Editing an antibody against a DUF4926 protein

The target is a DUF4926 domain-containing protein from Pseudomonadota: MKPKINDVVRLICDMLGESLQAGALGVVVEEHSYPEEAYEIEFSSENGKTIAQLALLPNQFVLIAV

The starting antibody Fv, numbered sequentially along each chain: VH: QVQLQESGPGLVKPSETLSLTCTVSGGSVDDPSVYWGWIRQPPGKGLEWIGSIFLGTTANYNPSLKSRVTISVDTSKNQFSLKMNSMTAADTAVYYCAREEVKVILGKSRQIWEVFGYWGQGTLVTVSS VL: QSALTQPPSVSGAPGQRVAISCTGSSANIGGGLVVHWYQQLPRTAPKLLIYGNDNRISGVPDRFSGSQSGTSASLVITGLQPEDEADYFCQSYDSSLSARVFGTGTKVTVL

Predicted complex (target, then binder):
Amino acid sequence: MKPKINDVVRLICDMLGESLQAGALGVVVEEHSYPEEAYEIEFSSENGKTIAQLALLPNQFVLIAV
Amino acid sequence: QVQLQESGPGLVKPSETLSLTCTVSGGSVDDPSVYWGWIRQPPGKGLEWIGSIFLGTTANYNPSLKSRVTISVDTSKNQFSLKMNSMTAADTAVYYCAREEVKVILGKSRQIWEVFGYWGQGTLVTVSS
Amino acid sequence: QSALTQPPSVSGAPGQRVAISCTGSSANIGGGLVVHWYQQLPRTAPKLLIYGNDNRISGVPDRFSGSQSGTSASLVITGLQPEDEADYFCQSYDSSLSARVFGTGTKVTVL
Repeated sequence: MKPKINDVVRLICDMLGESLQAGALGVVVEEHSYPEEAYEIEFSSENGKTIAQLALLPNQFVLIAV
Repeated sequence: QVQLQESGPGLVKPSETLSLTCTVSGGSVDDPSVYWGWIRQPPGKGLEWIGSIFLGTTANYNPSLKSRVTISVDTSKNQFSLKMNSMTAADTAVYYCAREEVKVILGKSRQIWEVFGYWGQGTLVTVSS
Repeated sequence: QSALTQPPSVSGAPGQRVAISCTGSSANIGGGLVVHWYQQLPRTAPKLLIYGNDNRISGVPDRFSGSQSGTSASLVITGLQPEDEADYFCQSYDSSLSARVFGTGTKVTVL
């Protein structure tokens, strides 16, 4: 369904400018509706340090866990 | 219920290439929520992660094995596979395929991990001349 | 060379307590990387038991518990039962090896 803050997501396309590959796990930290539906996703390393935080469109990730 | 089954030869000659296949049932190998992995266990010894693949596109390999390992996906057969070149006696092991699961801790600091939640029964591969 | 070291074996009588150590380094457990634990019954595949140091998988009895301190982790089994006889493996991530790493394994014997 629609992503919400604190949802877990998986990236389905590479974001090489951020050193992220498809398959990276992230958390929704902000929702945006203007100018278009987008979500701020925080990606972290295995030890919890933030690798990147960026705005993504719904077709760039999938929700994990229900 | 997702089930995993390894198949392939039980005997491989030194320097030859191992080719194993994992057949997935009760789920889909192109599930965008999970990774698919290979892990091996030499007789009487511990476990070694070989590598994992996402959507047939992103593969992550144990750097100690990366030069001779390839993992691939065949969505038409609902399978994923392991090829390992230049086999030696040290590669004799039970080989497991596995599905990685995402685990999330709520109520503490938010933490997300991938764990090996589903395993095949394993297949013994002996490297012998 | 193993990144995570476990005692080869531990034993106890039914009802007793056993503890299994998993000794790592600053490149793994000591660097904030969590530990997961797997149980491997004889002639079977490993099964996830505990994840994220101390979270039991659904259906795992509460006599199993995990903890982490410094560069080491521990799996404790209280009220030891005959069905607990198995090999136990810890697993973490090692930043220096850039790999998931499993411990050397511990055989639990019920006397």

All structures and binding effects here are computed predictions, not measurements.

Problem: True or false: heavy-chain T58L and E114Q weaken predicted binding.

Solution: True, it becomes far weaker. Heavy-chain E114 trades its salt bridge with target R10 for a neutral hydrogen bond and leaves target L25. Leucine at 58 lacks the hydroxyl that could bond to the target's A22 backbone. Either loss could be responsible, and the starting antibody remains the working design.

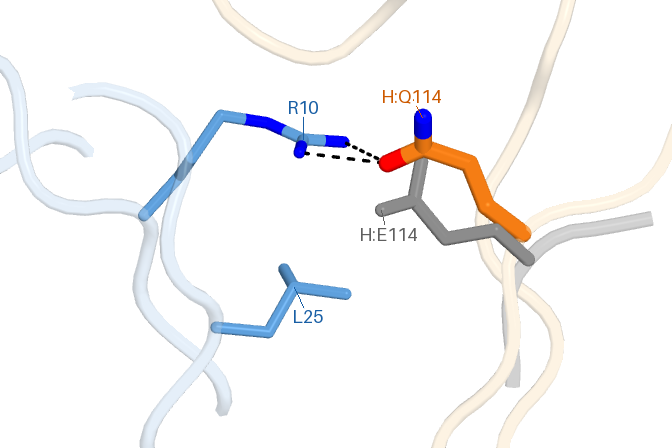
Heavy-chain E114Q beside target R10 and L25, with the old side chain gray, the new one orange and target residues blue. Throughout, dashed lines are the polar contacts of just the one model drawn; the discussion ignores those that don't recur across predictions.

Problem: With heavy-chain S33N, Y35K and Q111R plus light-chain G30D, is predicted binding better, worse or the same?

Solution: Better. Heavy-chain N33 adds a hydrogen bond to the target's A65 backbone. Two previously idle positions reach a target loop: heavy-chain R111 bonds to the backbone of its E46 and N47, and light-chain D30 forms a salt bridge with its K49. Together these may outweigh placing heavy-chain K35 near the like charge of target R10. This mutant becomes the working design.

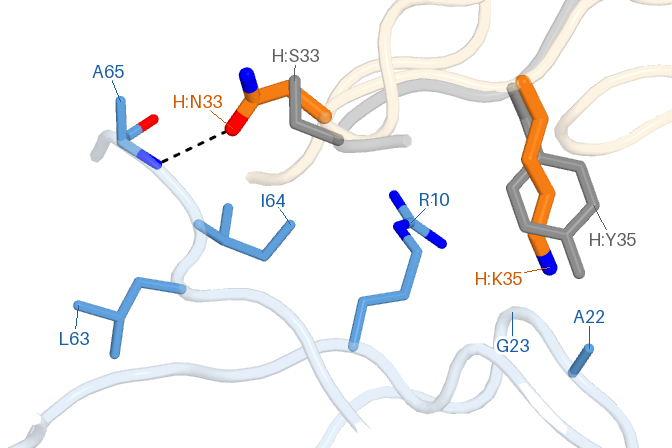
Heavy-chain Y35K and S33N near target R10, G23 and A65.

Problem: Do heavy-chain N33L and R111L plus light-chain G31S and V34E strengthen the modelled hold on the target?

Solution: No, it stays roughly where it was. Heavy-chain L33 exchanges the bond to target A65 for contact with target I64, while heavy-chain L111 and both edited light-chain residues lose touch with target N47. New nonpolar contacts, including heavy-chain L55 against target I12, may compensate. The edits are dropped.

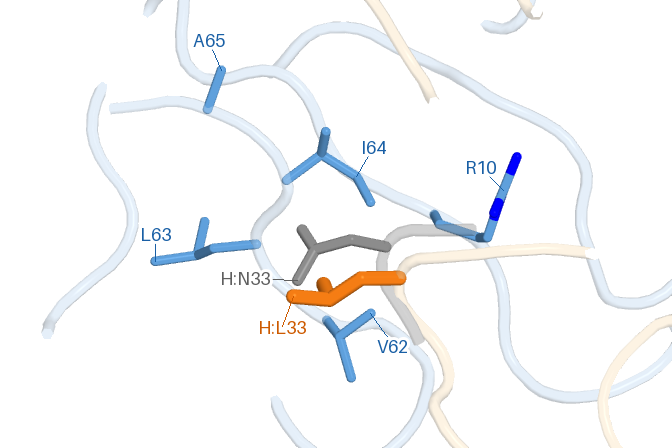
Heavy-chain N33L near target R10, I64 and A65.

Problem: Following heavy-chain G117A and light-chain G32D, how does the mutant compare with the working design?

Solution: It is predicted to bind comparably. Heavy-chain 117 makes no lasting contact either way, and light-chain 32 only grazes target N47 before and after. Such peripheral side chains probably have little to offer, and neither edit is kept.

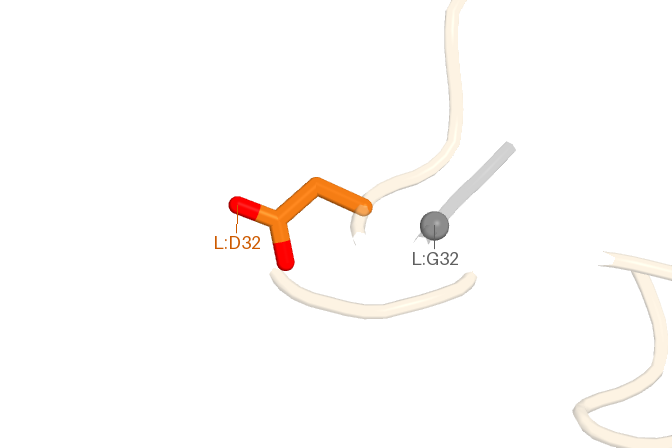
Light-chain G32D, with no target residue close enough to draw.

Problem: True or false: heavy-chain F54N and light-chain G32A lower the expected affinity.

Solution: True, and by a wide margin. The heavy-chain F54 ring lies across target R10, I12, A22 and G23, whereas the small, polar asparagine merely brushes R10. Light-chain 32 stays marginal, so the missing ring is the likelier cause. The working design stands.

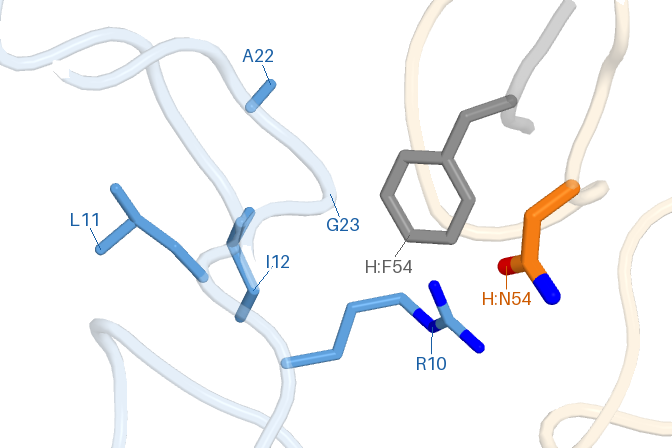
Heavy-chain F54N near target R10, I12, A22 and G23.

Problem: Is the mutant with heavy-chain T58I and W113Y plus light-chain N28F predicted to be better, worse or the same?

Solution: Better. Heavy-chain 58 moves from target Q21 and A22 to I12, a natural partner for isoleucine. Nearby, heavy-chain L55 meets target V62 and heavy-chain N60 bonds to the target's A22 backbone. Heavy-chain Y113 stays against target E46 without tryptophan's hydrogen bond, and light-chain F28 makes no steady contact. Improved nonpolar fit plausibly offsets lost backbone bonds to target R10. All three edits enter the working design.

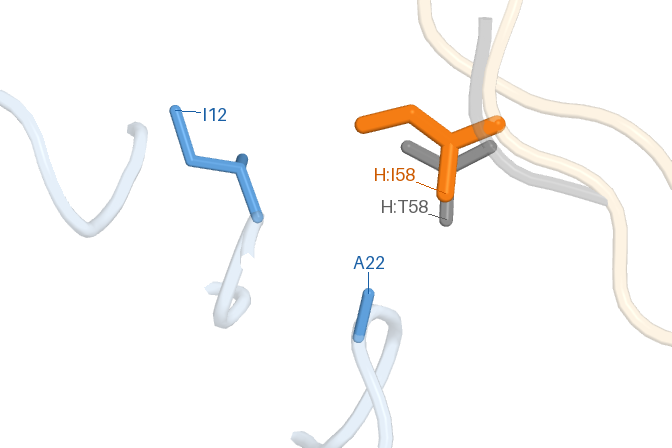
Heavy-chain T58I near target I12 and A22, with the old binder laid onto the new pose.

Problem: Do light-chain G31R and G32S tighten predicted binding?

Solution: No, it hardly moves. Light-chain 31 loses its backbone bond to target N47, while 32 keeps its own. Light-chain D30 also loses its salt bridge with target K49, suggesting that this pairing is dispensable. Neither edit is retained.

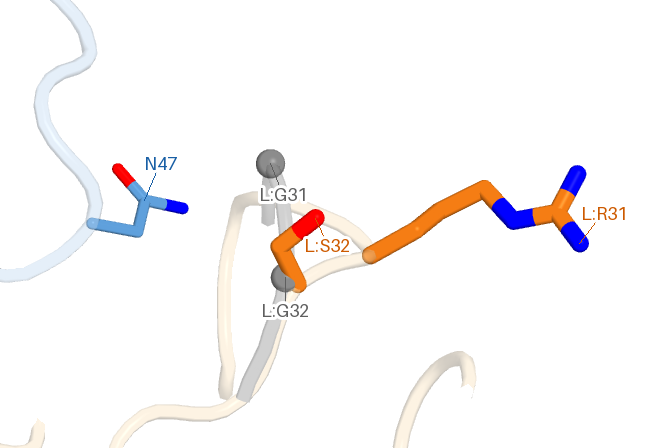
Light-chain G32S and G31R beside target N47.

Problem: After heavy-chain F54E and light-chain D30Q, how does modelled binding compare with the working design?

Solution: It is far worse. Heavy-chain E54 gains a salt bridge with target R10 but gives up contact with target A22, and light-chain Q30 lets go of target K49. Since the K49 bridge has already vanished without penalty, the likelier lesson is that a charge cannot replace the ring's broad surface. Both edits are discarded.

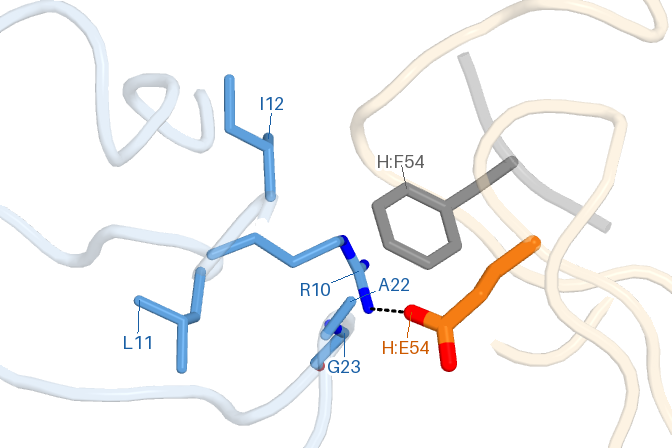
Heavy-chain F54E near target R10, A22 and G23.

Problem: True or false: heavy-chain L106R and R110I make a weaker predicted binder.

Solution: False, they make a stronger one. Heavy-chain 106, formerly out of contact, now bonds to the target's N6 backbone. Heavy-chain 110 gives up its own bond to N6 and rests against that residue and target V27, while heavy-chain V104 and I112 gain contact with target V8 and V27, respectively. The loop appears to cover these nonpolar strands better while keeping a polar anchor. This becomes the working design.

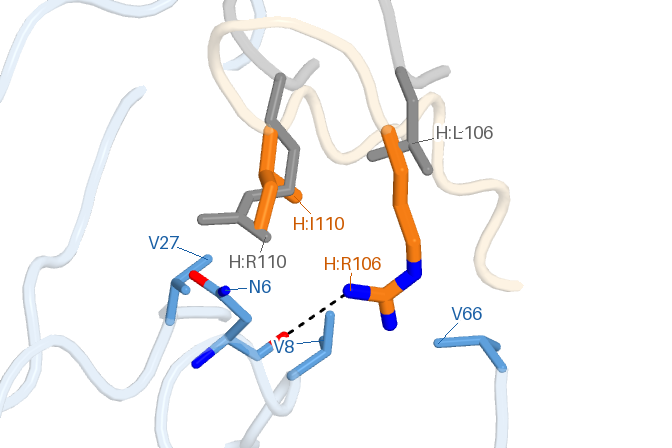
Heavy-chain R110I and L106R near target N6, V8, V27 and V66.

Problem: Do heavy-chain Y113R and light-chain D30R leave expected binding better, worse or the same?

Solution: Much worse. Light-chain R30 faces target K49 with a like charge, and repulsion may cost more than simply losing the bridge. Heavy-chain R113 bonds to the target's E46 backbone, but heavy-chain R111 loses target N47 and G48. The working design is unchanged.

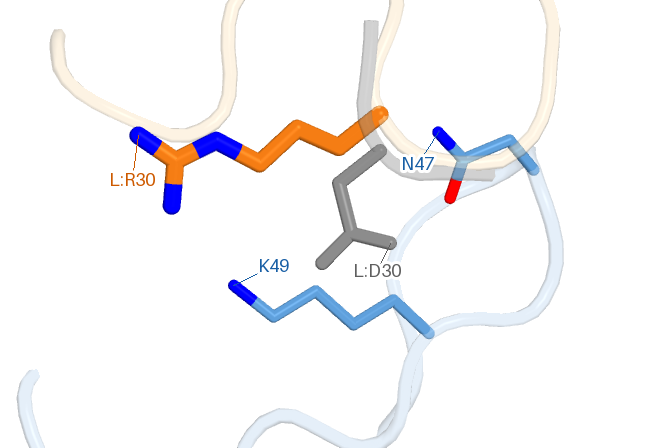
Light-chain D30R beside target N47 and K49.

Problem: Do heavy-chain N33S and Y113W strengthen the computed interaction?

Solution: No, it weakens. Both edits restore starting residues. Heavy-chain S33 touches target I64 but loses the bond to target A65. Heavy-chain W113 regains a bond to the target's E46 backbone, yet its neighbors R111 and E114 lose theirs to that loop, perhaps displaced by the larger ring. The reversions are dropped.

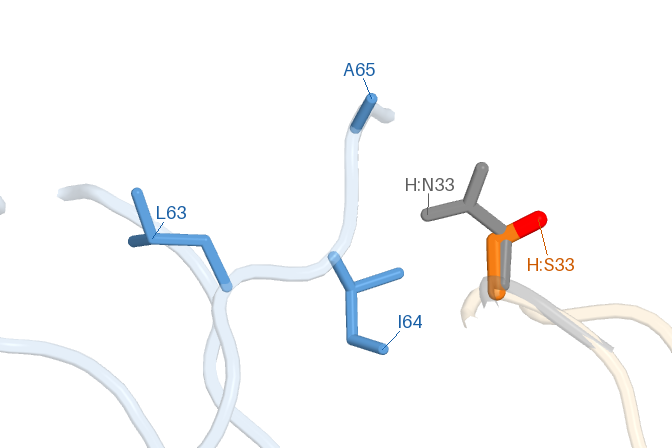
Heavy-chain N33S near target L63, I64 and A65.

Problem: Following heavy-chain V104Y and E114H, how does the mutant compare with the working design?

Solution: It is predicted to bind far worse, and its placement is too uncertain to read contacts from. Histidine probably cannot sustain the salt bridge to target R10, and tyrosine may crowd target V8 and V66, where valine fits. Neither edit is kept.

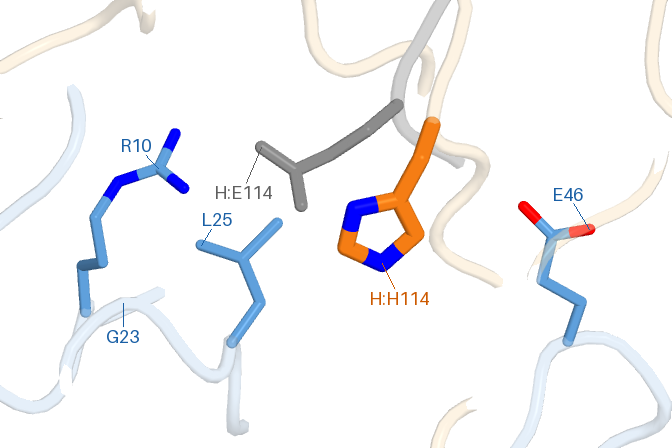
Heavy-chain E114H near target R10, L25 and E46.

Problem: True or false: heavy-chain P32M and Y113P plus light-chain H36Y reduce predicted affinity.

Solution: True, it falls. Heavy-chain M32 reaches target V62, and light-chain Y36 keeps a hydrogen bond to target E46. However, heavy-chain P113 nearly leaves E46, and heavy-chain R106 and I110 lose target N6. Proline may reshape the loop carrying these residues. The working design stays.

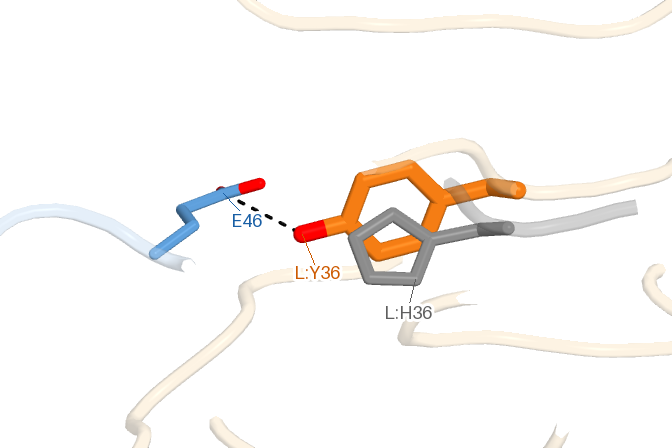
Light-chain H36Y beside target E46.

Problem: With heavy-chain F54L and light-chain H36E, is modelled binding better, worse or the same?

Solution: Worse. Heavy-chain L54 still meets target R10 but not A22 or G23, so being nonpolar seems insufficient. Light-chain E36 replaces a hydrogen bond to target E46 with a nearby like charge. Either could hurt, and both are set aside.

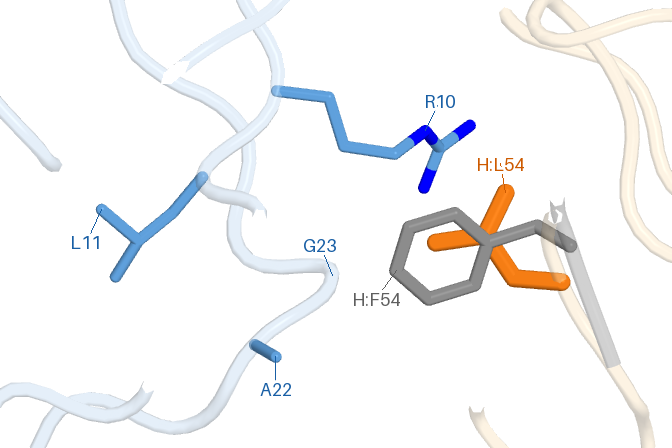
Heavy-chain F54L near target R10, A22 and G23.

Problem: Do heavy-chain I110F and I112R improve the predicted grip?

Solution: No, it loosens. Heavy-chain F110 adds contact with target V8, and R112 finds a salt bridge with target E42 and a hydrogen bond to S44. But position 112 abandons target V8, L25 and G26, and the polar gains apparently do not repay that lost cover. The edits are dropped.

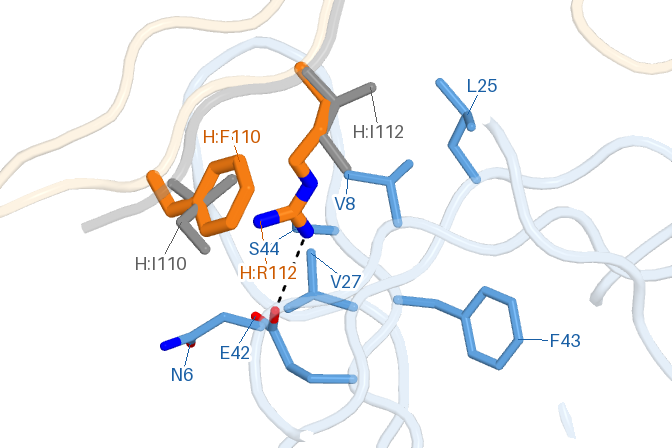
Heavy-chain I112R and I110F near target V8, L25, V27, E42 and S44.

Problem: After heavy-chain N33K, I110Y and R111H plus light-chain G31S, how does the mutant compare with the working design?

Solution: Its expected binding is far worse. Heavy-chain Y110 and light-chain S31 gain hydrogen bonds, but heavy-chain K33 loses target A65, heavy-chain H111 loses target N47 and G48, and heavy-chain V102 and V104 leave target V66. The damage may be cumulative, with no single edit demonstrably at fault. None is kept.

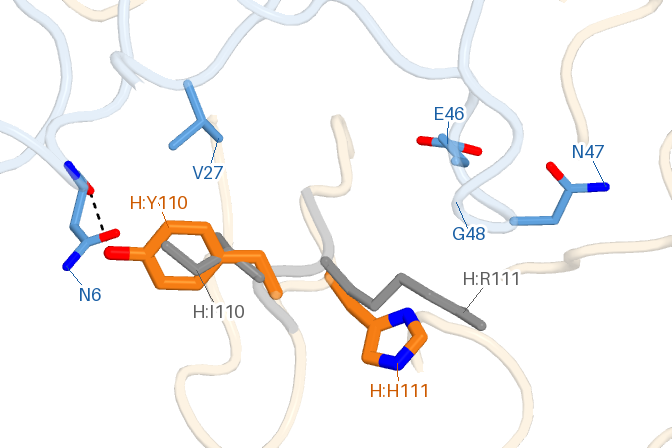
Heavy-chain I110Y and R111H near target N6, V27, E46 and N47.

Problem: True or false: heavy-chain R111L and light-chain G31L weaken modelled binding.

Solution: False; it barely shifts. Heavy-chain L111 only skims the loop that arginine held, and light-chain D30 loses its salt bridge. Light-chain L31 settles against target S45 and K49 and bonds through its backbone to N47, perhaps compensating. The working design stands.

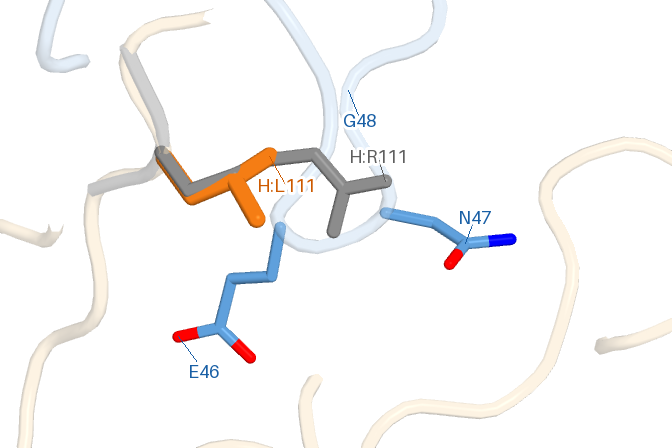
Heavy-chain R111L near target E46, N47 and G48.

Problem: Is the heavy-chain F54Y and R106G mutant predicted to be better, worse or the same?

Solution: Worse. Heavy-chain Y54 keeps target R10 but loses A22 and G23, perhaps because its hydroxyl shifts the ring. Heavy-chain G106 has no side chain to reach the target's N6 backbone. The two effects cannot be separated, and neither edit is retained.

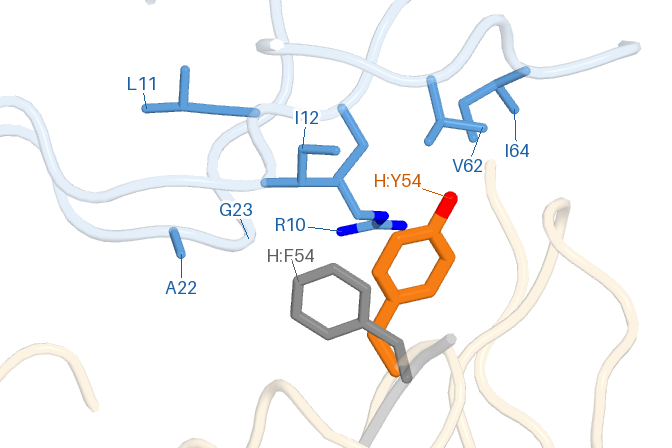
Heavy-chain F54Y near target R10, I12, A22 and G23.

The best design overall carries heavy-chain S33N, Y35K, T58I, L106R, R110I, Q111R and W113Y with light-chain N28F and G30D. It has a confidently modelled interface and is predicted to bind far better than the start: VH: QVQLQESGPGLVKPSETLSLTCTVSGGSVDDPNVKWGWIRQPPGKGLEWIGSIFLGTIANYNPSLKSRVTISVDTSKNQFSLKMNSMTAADTAVYYCAREEVKVIRGKSIRIYEVFGYWGQGTLVTVSS VL: QSALTQPPSVSGAPGQRVAISCTGSSAFIDGGLVVHWYQQLPRTAPKLLIYGNDNRISGVPDRFSGSQSGTSASLVITGLQPEDEADYFCQSYDSSLSARVFGTGTKVTVL

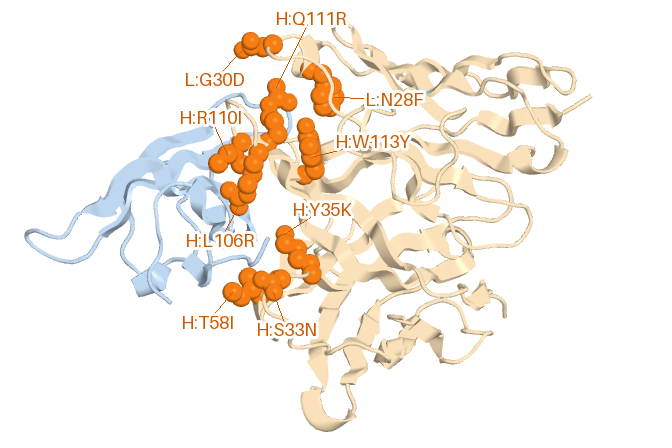
The final complex, with the target pale blue, the binder pale orange and side chains that differ from the start as orange spheres.

What does this target want? The predictions favor heavy-chain F54 across target R10, A22 and G23, and heavy-chain E114 paired with R10. Every mutant replacing either fares worse, though always alongside other edits. They also favor aliphatic side chains at heavy-chain 102, 104, 110 and 112 over target V8, L25, V27, I64 and V66, and at heavy-chain 55 and 58 against target I12.

Around that core, the favored design has heavy-chain N33 and R106 bonding to the target backbone, and heavy-chain Y113 and light-chain H36 meeting target E46. Heavy-chain R111 and the salt bridge from light-chain D30 seem more negotiable. The predictions argue against putting a positive charge opposite target K49 or a negative one at light-chain 36, introducing proline at heavy-chain 113, and trading broad nonpolar contact for a new salt bridge.